A glutamate on one helix of the target, a HEPN domain-containing protein from Hyphomicrobiales, stands out at this site: both CDR1 and CDR3 of the starting nanobody lean on it. All structures and binding outcomes here are computed, not measured.

Target sequence: MEWPLRVDSEPLVEPRTLGRDQLLKLAQEHFQHRFPSAQRALISAVSNKSKIADDIEWSKDTAFALHQAVEQAYSSVLLTLKNYGPPSHNLRFLRGLAEELDRRLVEAWPNDQQRFVSWFNTINEAYVKARYSKHYQISEEALSFLVERMQVLHALVKTVCEDHLARLGDETQDKL

Starting nanobody: EVQLVESGGGLVQAGGSLRLSCVASGITSLSVLMAWYRQPPGNERDWVATIITTKPTYADSVKGRFTVSRDNAKNTLYLQMNSLEPEDTATYYCWDSRRNIWGQGTLVTVSS

The predicted pose of the binder on its target:
Amino acid sequence: MEWPLRVDSEPLVEPRTLGRDQLLKLAQEHFQHRFPSAQRALISAVSNKSKIADDIEWSKDTAFALHQAVEQAYSSVLLTLKNYGPPSHNLRFLRGLAEELDRRLVEAWPNDQQRFVSWFNTINEAYVKARYSKHYQISEEALSFLVERMQVLHALVKTVCEDHLARLGDETQDKL
Amino acid sequence: EVQLVESGGGLVQAGGSLRLSCVASGITSLSVLMAWYRQPPGNERDWVATIITTKPTYADSVKGRFTVSRDNAKNTLYLQMNSLEPEDTATYYCWDSRRNIWGQGTLVTVSS
């Protein structure tokens, strides 16, 4: 060994224990990165939907953008609240995880009519089928309903994430 | 059947105040997200305020003058409107987001 290591007193840098201020910063960074991505996907979906009258194939692009708007919204919850980003495009799976973290998210998806449940399943299929299946179809009624529900989902997600960040901030102040 | 009924509208002088109520019937609880909209005469419906649980947000045109609140025990949503101006003249509607239902509206007229 050509150079002596520092063996006499302490590590060169002791591993820093993650404090609540670092947890808050990490959660804030996740929210600030992922939630705007969900909102941009919704903006893209609305733009795509406006083109359907010119070419019905824009319904597939609309459906794919709506899928991304849901996926990114749930990813925002999971990353912000738990620093957890599962590599999944399955909206039912992501929804289940997010709803377990905050039950207010259940209200984004009414289930009092079978067609509402069906339309959620249709958008869940869009990640693969809207890009690759010529048989994938989604009605304008379904798209209009889903755009409206996305606005509700994103408002709920924003509140859920901001409530968590505020709670982490309060816990940091209490420790100081 | 679920119904929303707005009340409290009327004629008021500029600078005055009104308190709107929206009572829900046929349900056990209001949605987590409730909102107020308004439709000025001859115009489109505009967003006014949203409340999620107890946390409100407001359109810029009403911020500082309007306060949205809820009483879950009474299944009632409120809108306190202060410092009213003629441009606040509209039919005001309550919206329950989970059920996607609207009330019939209550007319507010603000005279100069």
């Amino acid at each position: 060994m050509e150079w002596p290591l520092r063996v006499d007193s302490e590590p060169l840098v002791e591993p820093r224990t993650l404090g609540r201020d670092q947890l808050l910063k990490l959660a804030q960074e996740h929210f600030q990165h992922r939630f705007p991505s969900a909102q941009r996907a919704l903006i893209s979906a609305v733009s795509n939907k406006s083109k359907i009258a010119d070419d019905i194939e824009w319904s597939k692009d609309t459906a794919f953008a709506l899928h991304q708007a849901v996926e990114q919204a749930y990813s925002s919850v999971l990353l912000t609240l738990k620093n957890y980003g599962p590599p999944s495009h399955n909206l039912r799976f992501l929804r289940g995880l997010a709803e377990e973290l905050d039950r207010r998210l259940v209200e984004a998806w009414p289930n009092d009519q079978q067609r509402f449940v069906s339309w959620f399943n249709t958008i869940n299929e869009a990640y693969v089928k809207a890009r690759y299946s010529k048989h994938y179809q989604i009605s304008e009624e379904a798209l209009s309903f889903l755009v409206e529900r996305m606005q509700v989902l994103h408002a709920l997600v924003k509140t859920v994430c901001e409530d968590h960040l505020a709670r982490l901030g309060d816990e940091t102040q209490d420790k100081l | 059947e679920v119904q929303l009924v707005e009340s409290g509208g009327g004629l008021v002088q500029a600078g005055g105040s009104l308190r709107l109520s929206c009572v829900a019937s046929g349900i056990t609880s209001l949605s987590v997200l409730m909102a107020w909209y308004r439709q000025p005469p001859g115009n489109e419906r505009d967003w006014v305020a949203t409340i999620i649980t107890t946390k409100p947000t407001y359109a810029d045109s009403v911020k500082g003058r309007f306060t949205v609140s809820r009483d879950n025990a009474k299944n009632t949503l409120y809108l306190q409107m202060n410092s009213l101006e003629p441009e606040d003249t509209a039919t005001y509607y309550c919206w329950d987001s989970r059920r996607n239902i609207w009330g019939q509206g209550t007319l507010v007229t603000v005279s100069s």

That glutamate is Glu107. Numbering is sequential along each chain, and every substitution is in the nanobody.

## Variant 1: S31D/V32A

In CDR1, Ser31 grazes the target's Glu107, while Val32 packs on Arg104 and Glu107 and makes a backbone hydrogen bond to the latter. Under S31D/V32A, the predicted interface becomes much weaker, with no reliable pose. Aspartate may repel Glu107, and alanine offers less packing surface.

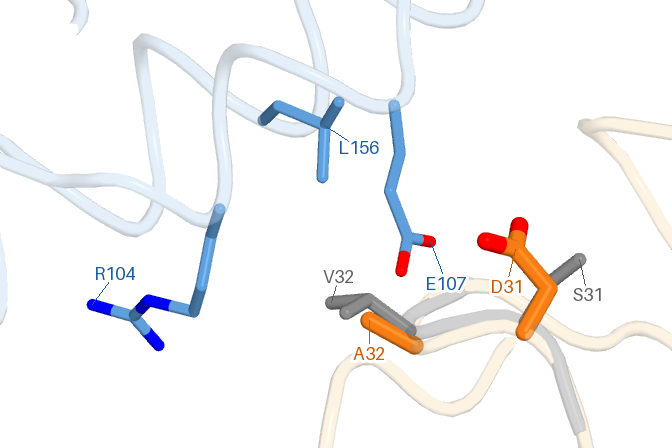
S31D/V32A overlaid on the earlier pose near Arg104 and Glu107, with old side chains gray, new ones orange and target residues blue. Throughout, dashed lines are the polar contacts of just the one model drawn; a bond that most other predictions lack is treated as absent in the text.

## Variant 2: V32I/R98L

Val32 and CDR3's Arg98 both rest against the target's Glu107. Under V32I/R98L, predicted binding is far worse, and no dependable pose emerges. Leucine removes a positive charge beside the glutamate, and isoleucine may crowd it.

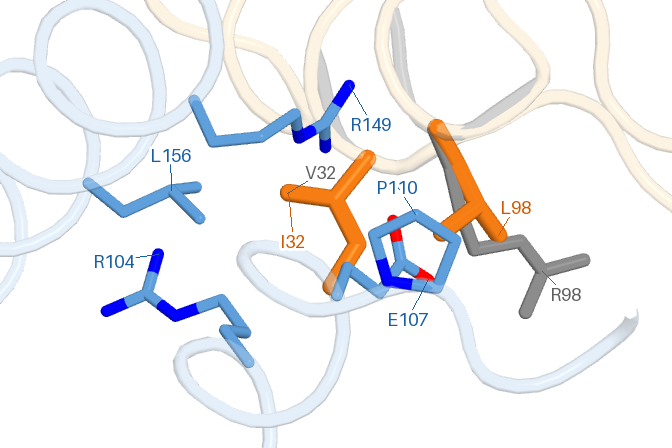
V32I/R98L overlaid on the earlier pose near Arg104 and Glu107.

## Variant 3: S31V/V32W/I52L

Ser31 and Val32 face Glu107, and CDR2's Ile52 packs on the target's Ala155 and Thr159. In this variant, modelled recognition is much poorer than in the running best. The placement is uncertain, though tryptophan's bulk is a plausible obstacle.

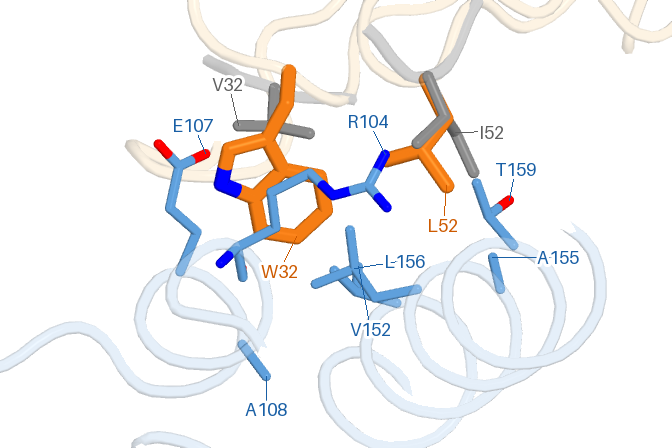
V32W and I52L overlaid on the earlier pose near Glu107, Ala155 and Thr159.

## Variant 4: I52L/N100Y

Ile52 lies on Ala155 and Thr159, and CDR3's Asn100 hydrogen-bonds to the target's Glu148. Should I52L/N100Y be adopted, the target is expected to be held far more weakly. No trustworthy pose results. Leucine branches differently from isoleucine, and a rigid ring may fit poorly at 100.

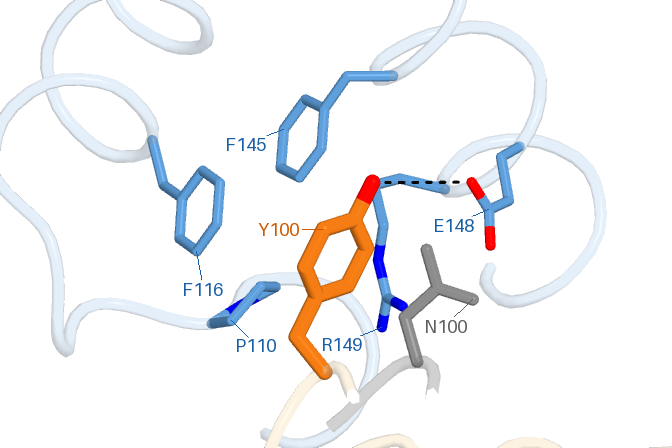
N100Y near Phe116, Phe145 and Glu148.

## Variant 5: I52A/N100Q

Ile52's packing and Asn100's bond to Glu148 are again in play. The predicted call is sharply reduced binding, without a settled pose. Alanine probably leaves a gap over the target helix, while glutamine moves the amide outward.

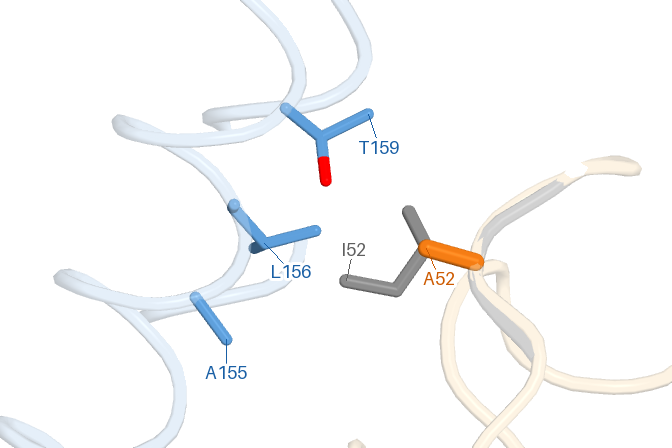
I52A overlaid on the earlier pose near Ala155 and Thr159.

## Variant 6: I52N/R98K/N100G

The original residues contact the target's Ala155 and Thr159, Glu107, and Glu148, respectively. If these substitutions are made, computed binding is likely to be much poorer. No clear pose remains to explain it, but asparagine puts a polar group on a largely nonpolar patch, and glycine removes a side chain.

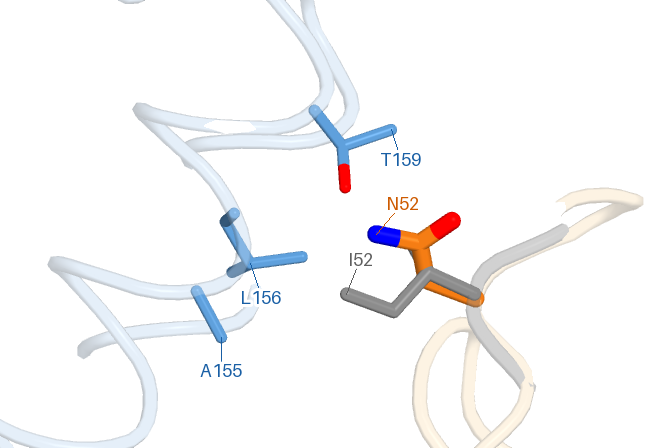
I52N overlaid on the earlier pose near Ala155 and Leu156.

## Variant 7: V32I/L33E/N100S

Val32 sits on Arg104 and Glu107, neighboring Leu33 packs on the target's Val152, and Asn100 bonds to Glu148. The modelled interface becomes far weaker, with no convincing placement. Burying a carboxylate against Val152 would be costly, although any of the three could contribute.

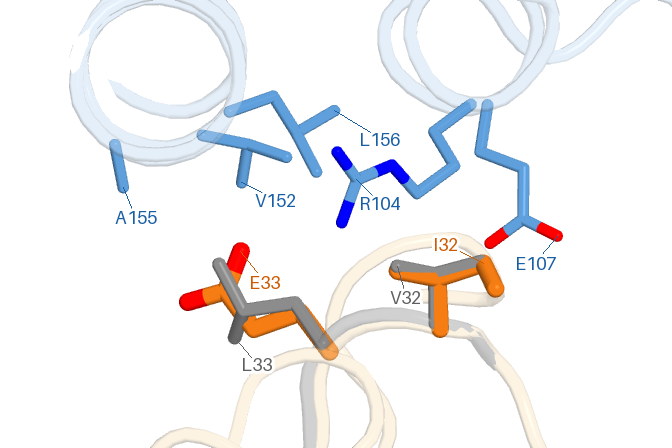
V32I and L33E overlaid on the earlier pose near Glu107 and Val152.

## Variant 8: I52L/S97T/N100Y

Besides Ile52 and Asn100, this alters CDR3's Ser97, which packs on the target's Val152 and makes a backbone hydrogen bond to Arg149. Predicted binding is much worse, and the pose is unresolved. I52L/N100Y already fares badly, so this says little about threonine.

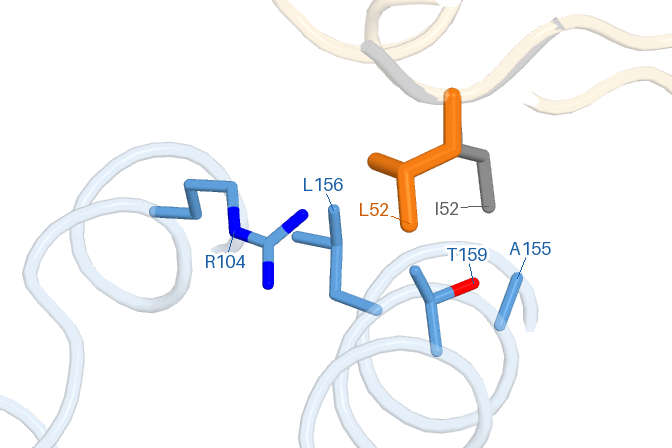
I52L overlaid on the earlier pose near Ala155 and Thr159.

## Variant 9: S31H/V32L/T53W

Ser31 and Val32 adjoin Glu107, and CDR2's Thr53 hydrogen-bonds to the target's Arg104. Computed recognition falls far below that of the running best, with no reliable pose. All three side chains grow, possibly crowding the helix, and Thr53's hydroxyl disappears.

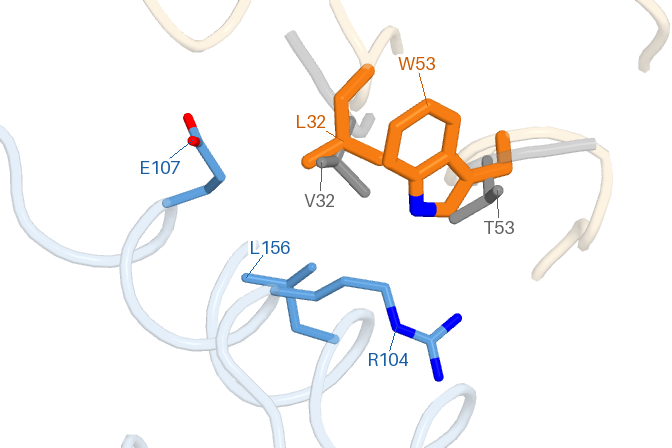
V32L and T53W near Arg104 and Glu107.

## Variant 10: I52L/R98E

Ile52 covers Ala155 and Thr159, and Arg98 lies against Glu107. With I52L/R98E, the target is expected to be held much more weakly. The model finds no firm pose. Repulsion between the new glutamate and Glu107 is plausible, but I52L also appears only in poorly scoring variants.

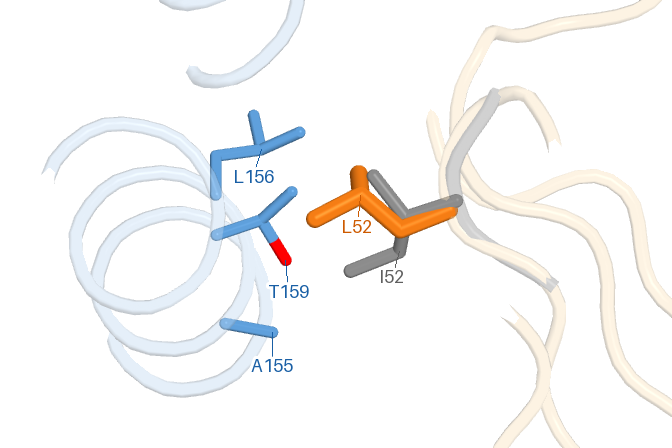
I52L overlaid on the earlier pose near Leu156 and Thr159.

## Variant 11: S31G/N100M

In the starting design, still the running best, Ser31 brushes Glu107 and Asn100 bonds to Glu148. The predicted call is greatly enhanced binding, and both substitutions carry forward.

Met100 gives up that hydrogen bond and packs on the target's Phe116, Phe145 and Arg149. A flexible, nonpolar side chain can mold itself to aromatic rings, which may explain the gain. Gly31 still only grazes Glu107, but the binder's Leu33 gains a backbone hydrogen bond to it, while Trp95 in CDR3 loses its packing on Glu148. Glycine may let CDR1 settle, so methionine cannot take sole credit.

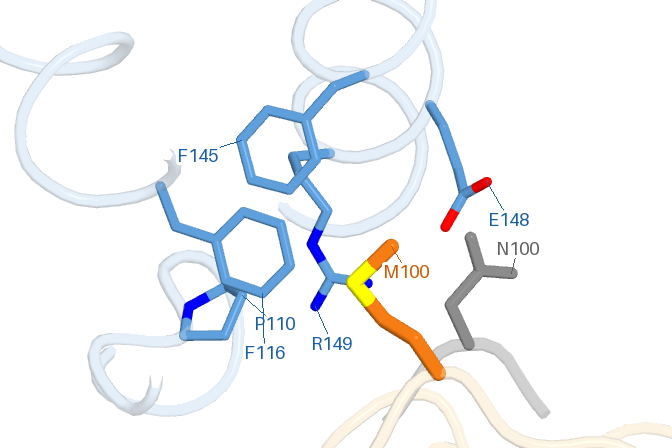
N100M near Phe116, Phe145, Glu148 and Arg149.

## Variant 12: I52V/K55Q/P56T

In the running best, Ile52 packs on the target's Ala155, Leu156 and Thr159. Further along CDR2, Lys55 forms a salt bridge with Asp163, and Pro56 makes no lasting contact. If I52V/K55Q/P56T is made, computed binding is likely to be better, and all three carry forward.

Val52 keeps the same partners, Gln55 hydrogen-bonds to Asp163 and packs on Thr159, and Thr56 stays clear of the target. The binder's Val32 now reaches Leu156, and Trp95 regains Glu148. Valine keeps isoleucine's beta branch with less bulk, perhaps allowing a closer fit, though the three effects cannot be separated.

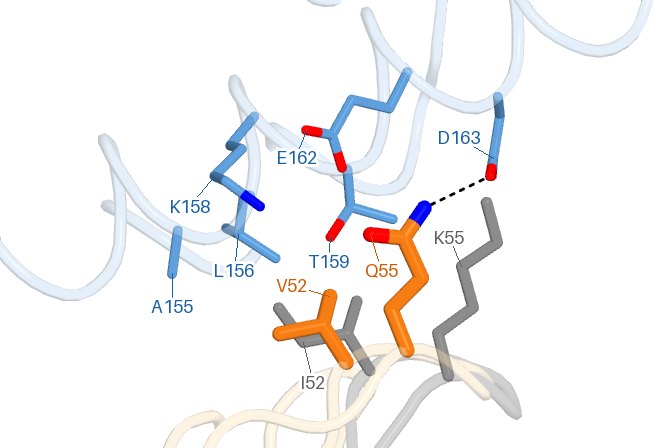
I52V and K55Q near Ala155, Leu156, Thr159 and Asp163.

## Variant 13: V32N/S97M/M100I

Val32 now packs on Arg104, Glu107 and Leu156, Ser97 meets Arg149 and Val152, and Met100 contacts the target's Pro110, Phe116, Phe145 and Arg149. The predicted interface becomes far weaker, without a dependable pose. Asparagine is polar, methionine may overfill position 97, and isoleucine lacks Met100's reach.

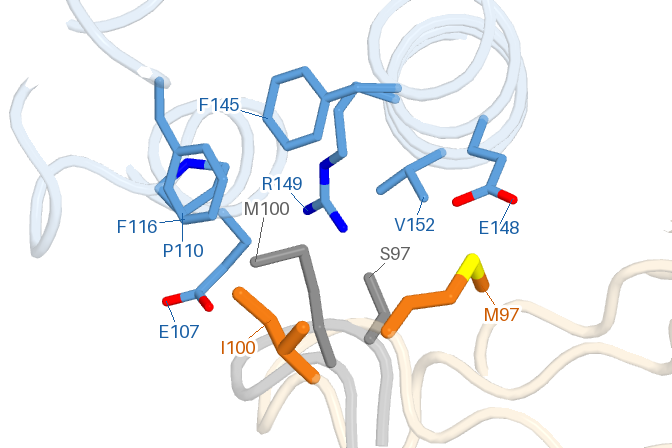
S97M and M100I near Phe116, Phe145, Arg149 and Val152.

## Variant 14: S97D/R98N

Ser97 touches Arg149 and Val152, and Arg98 touches Glu107. Under S97D/R98N, modelled binding is much worse, and placement is uncertain. Adding an acid and removing a base probably suits the target's nearby Glu107 and Glu148 poorly.

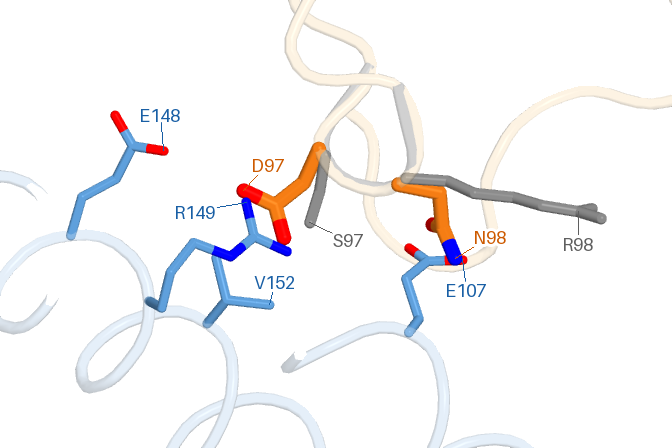
S97D/R98N overlaid on the earlier pose near Glu107, Glu148 and Arg149.

## Variant 15: V32Q/S97G

Val32 packs on Arg104, Glu107 and Leu156, and Ser97 on Val152. Predicted recognition is far poorer than in the running best, with no credible pose. Glutamine may disturb the packing, and glycine may loosen CDR3.

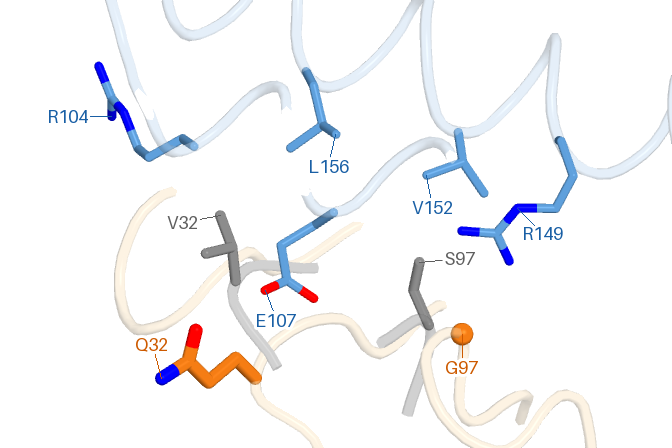
V32Q/S97G near Glu107, Val152 and Leu156.

## What the target wants

The best design overall is variant 12, carrying S31G/I52V/K55Q/P56T/N100M. Its modelled interface is confident, and its predicted binding is far better than the start's.

Final nanobody: EVQLVESGGGLVQAGGSLRLSCVASGITSLGVLMAWYRQPPGNERDWVATIVTTQTTYADSVKGRFTVSRDNAKNTLYLQMNSLEPEDTATYYCWDSRRMIWGQGTLVTVSS

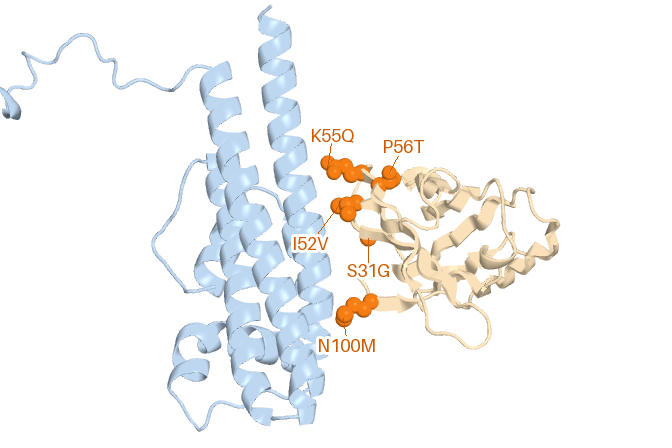
The final complex, with the target pale blue, the binder pale orange and side chains that differ from the start as orange spheres.

The predictions favor a flexible hydrophobic residue, Met100, against the target's Phe116 and Phe145, and compact, beta-branched valines at binder positions 32 and 52 beside Leu156. Leu33, Trp95 and a small Ser97 cover the target's Val152. Polar partners complete the interface: Thr53 for Arg104, Gln55 for Asp163, and Arg98 plus CDR1's backbone hydrogen bonds for Glu107. A salt bridge to Asp163 appears dispensable.

The predictions disfavor acids near Glu107 or Val152, added bulk in CDR1, and leucine, alanine or asparagine at 52. Every variant altering Val32, Ser97 or Arg98 fares far worse, but each changes several residues, so these are cautions rather than proof about single positions.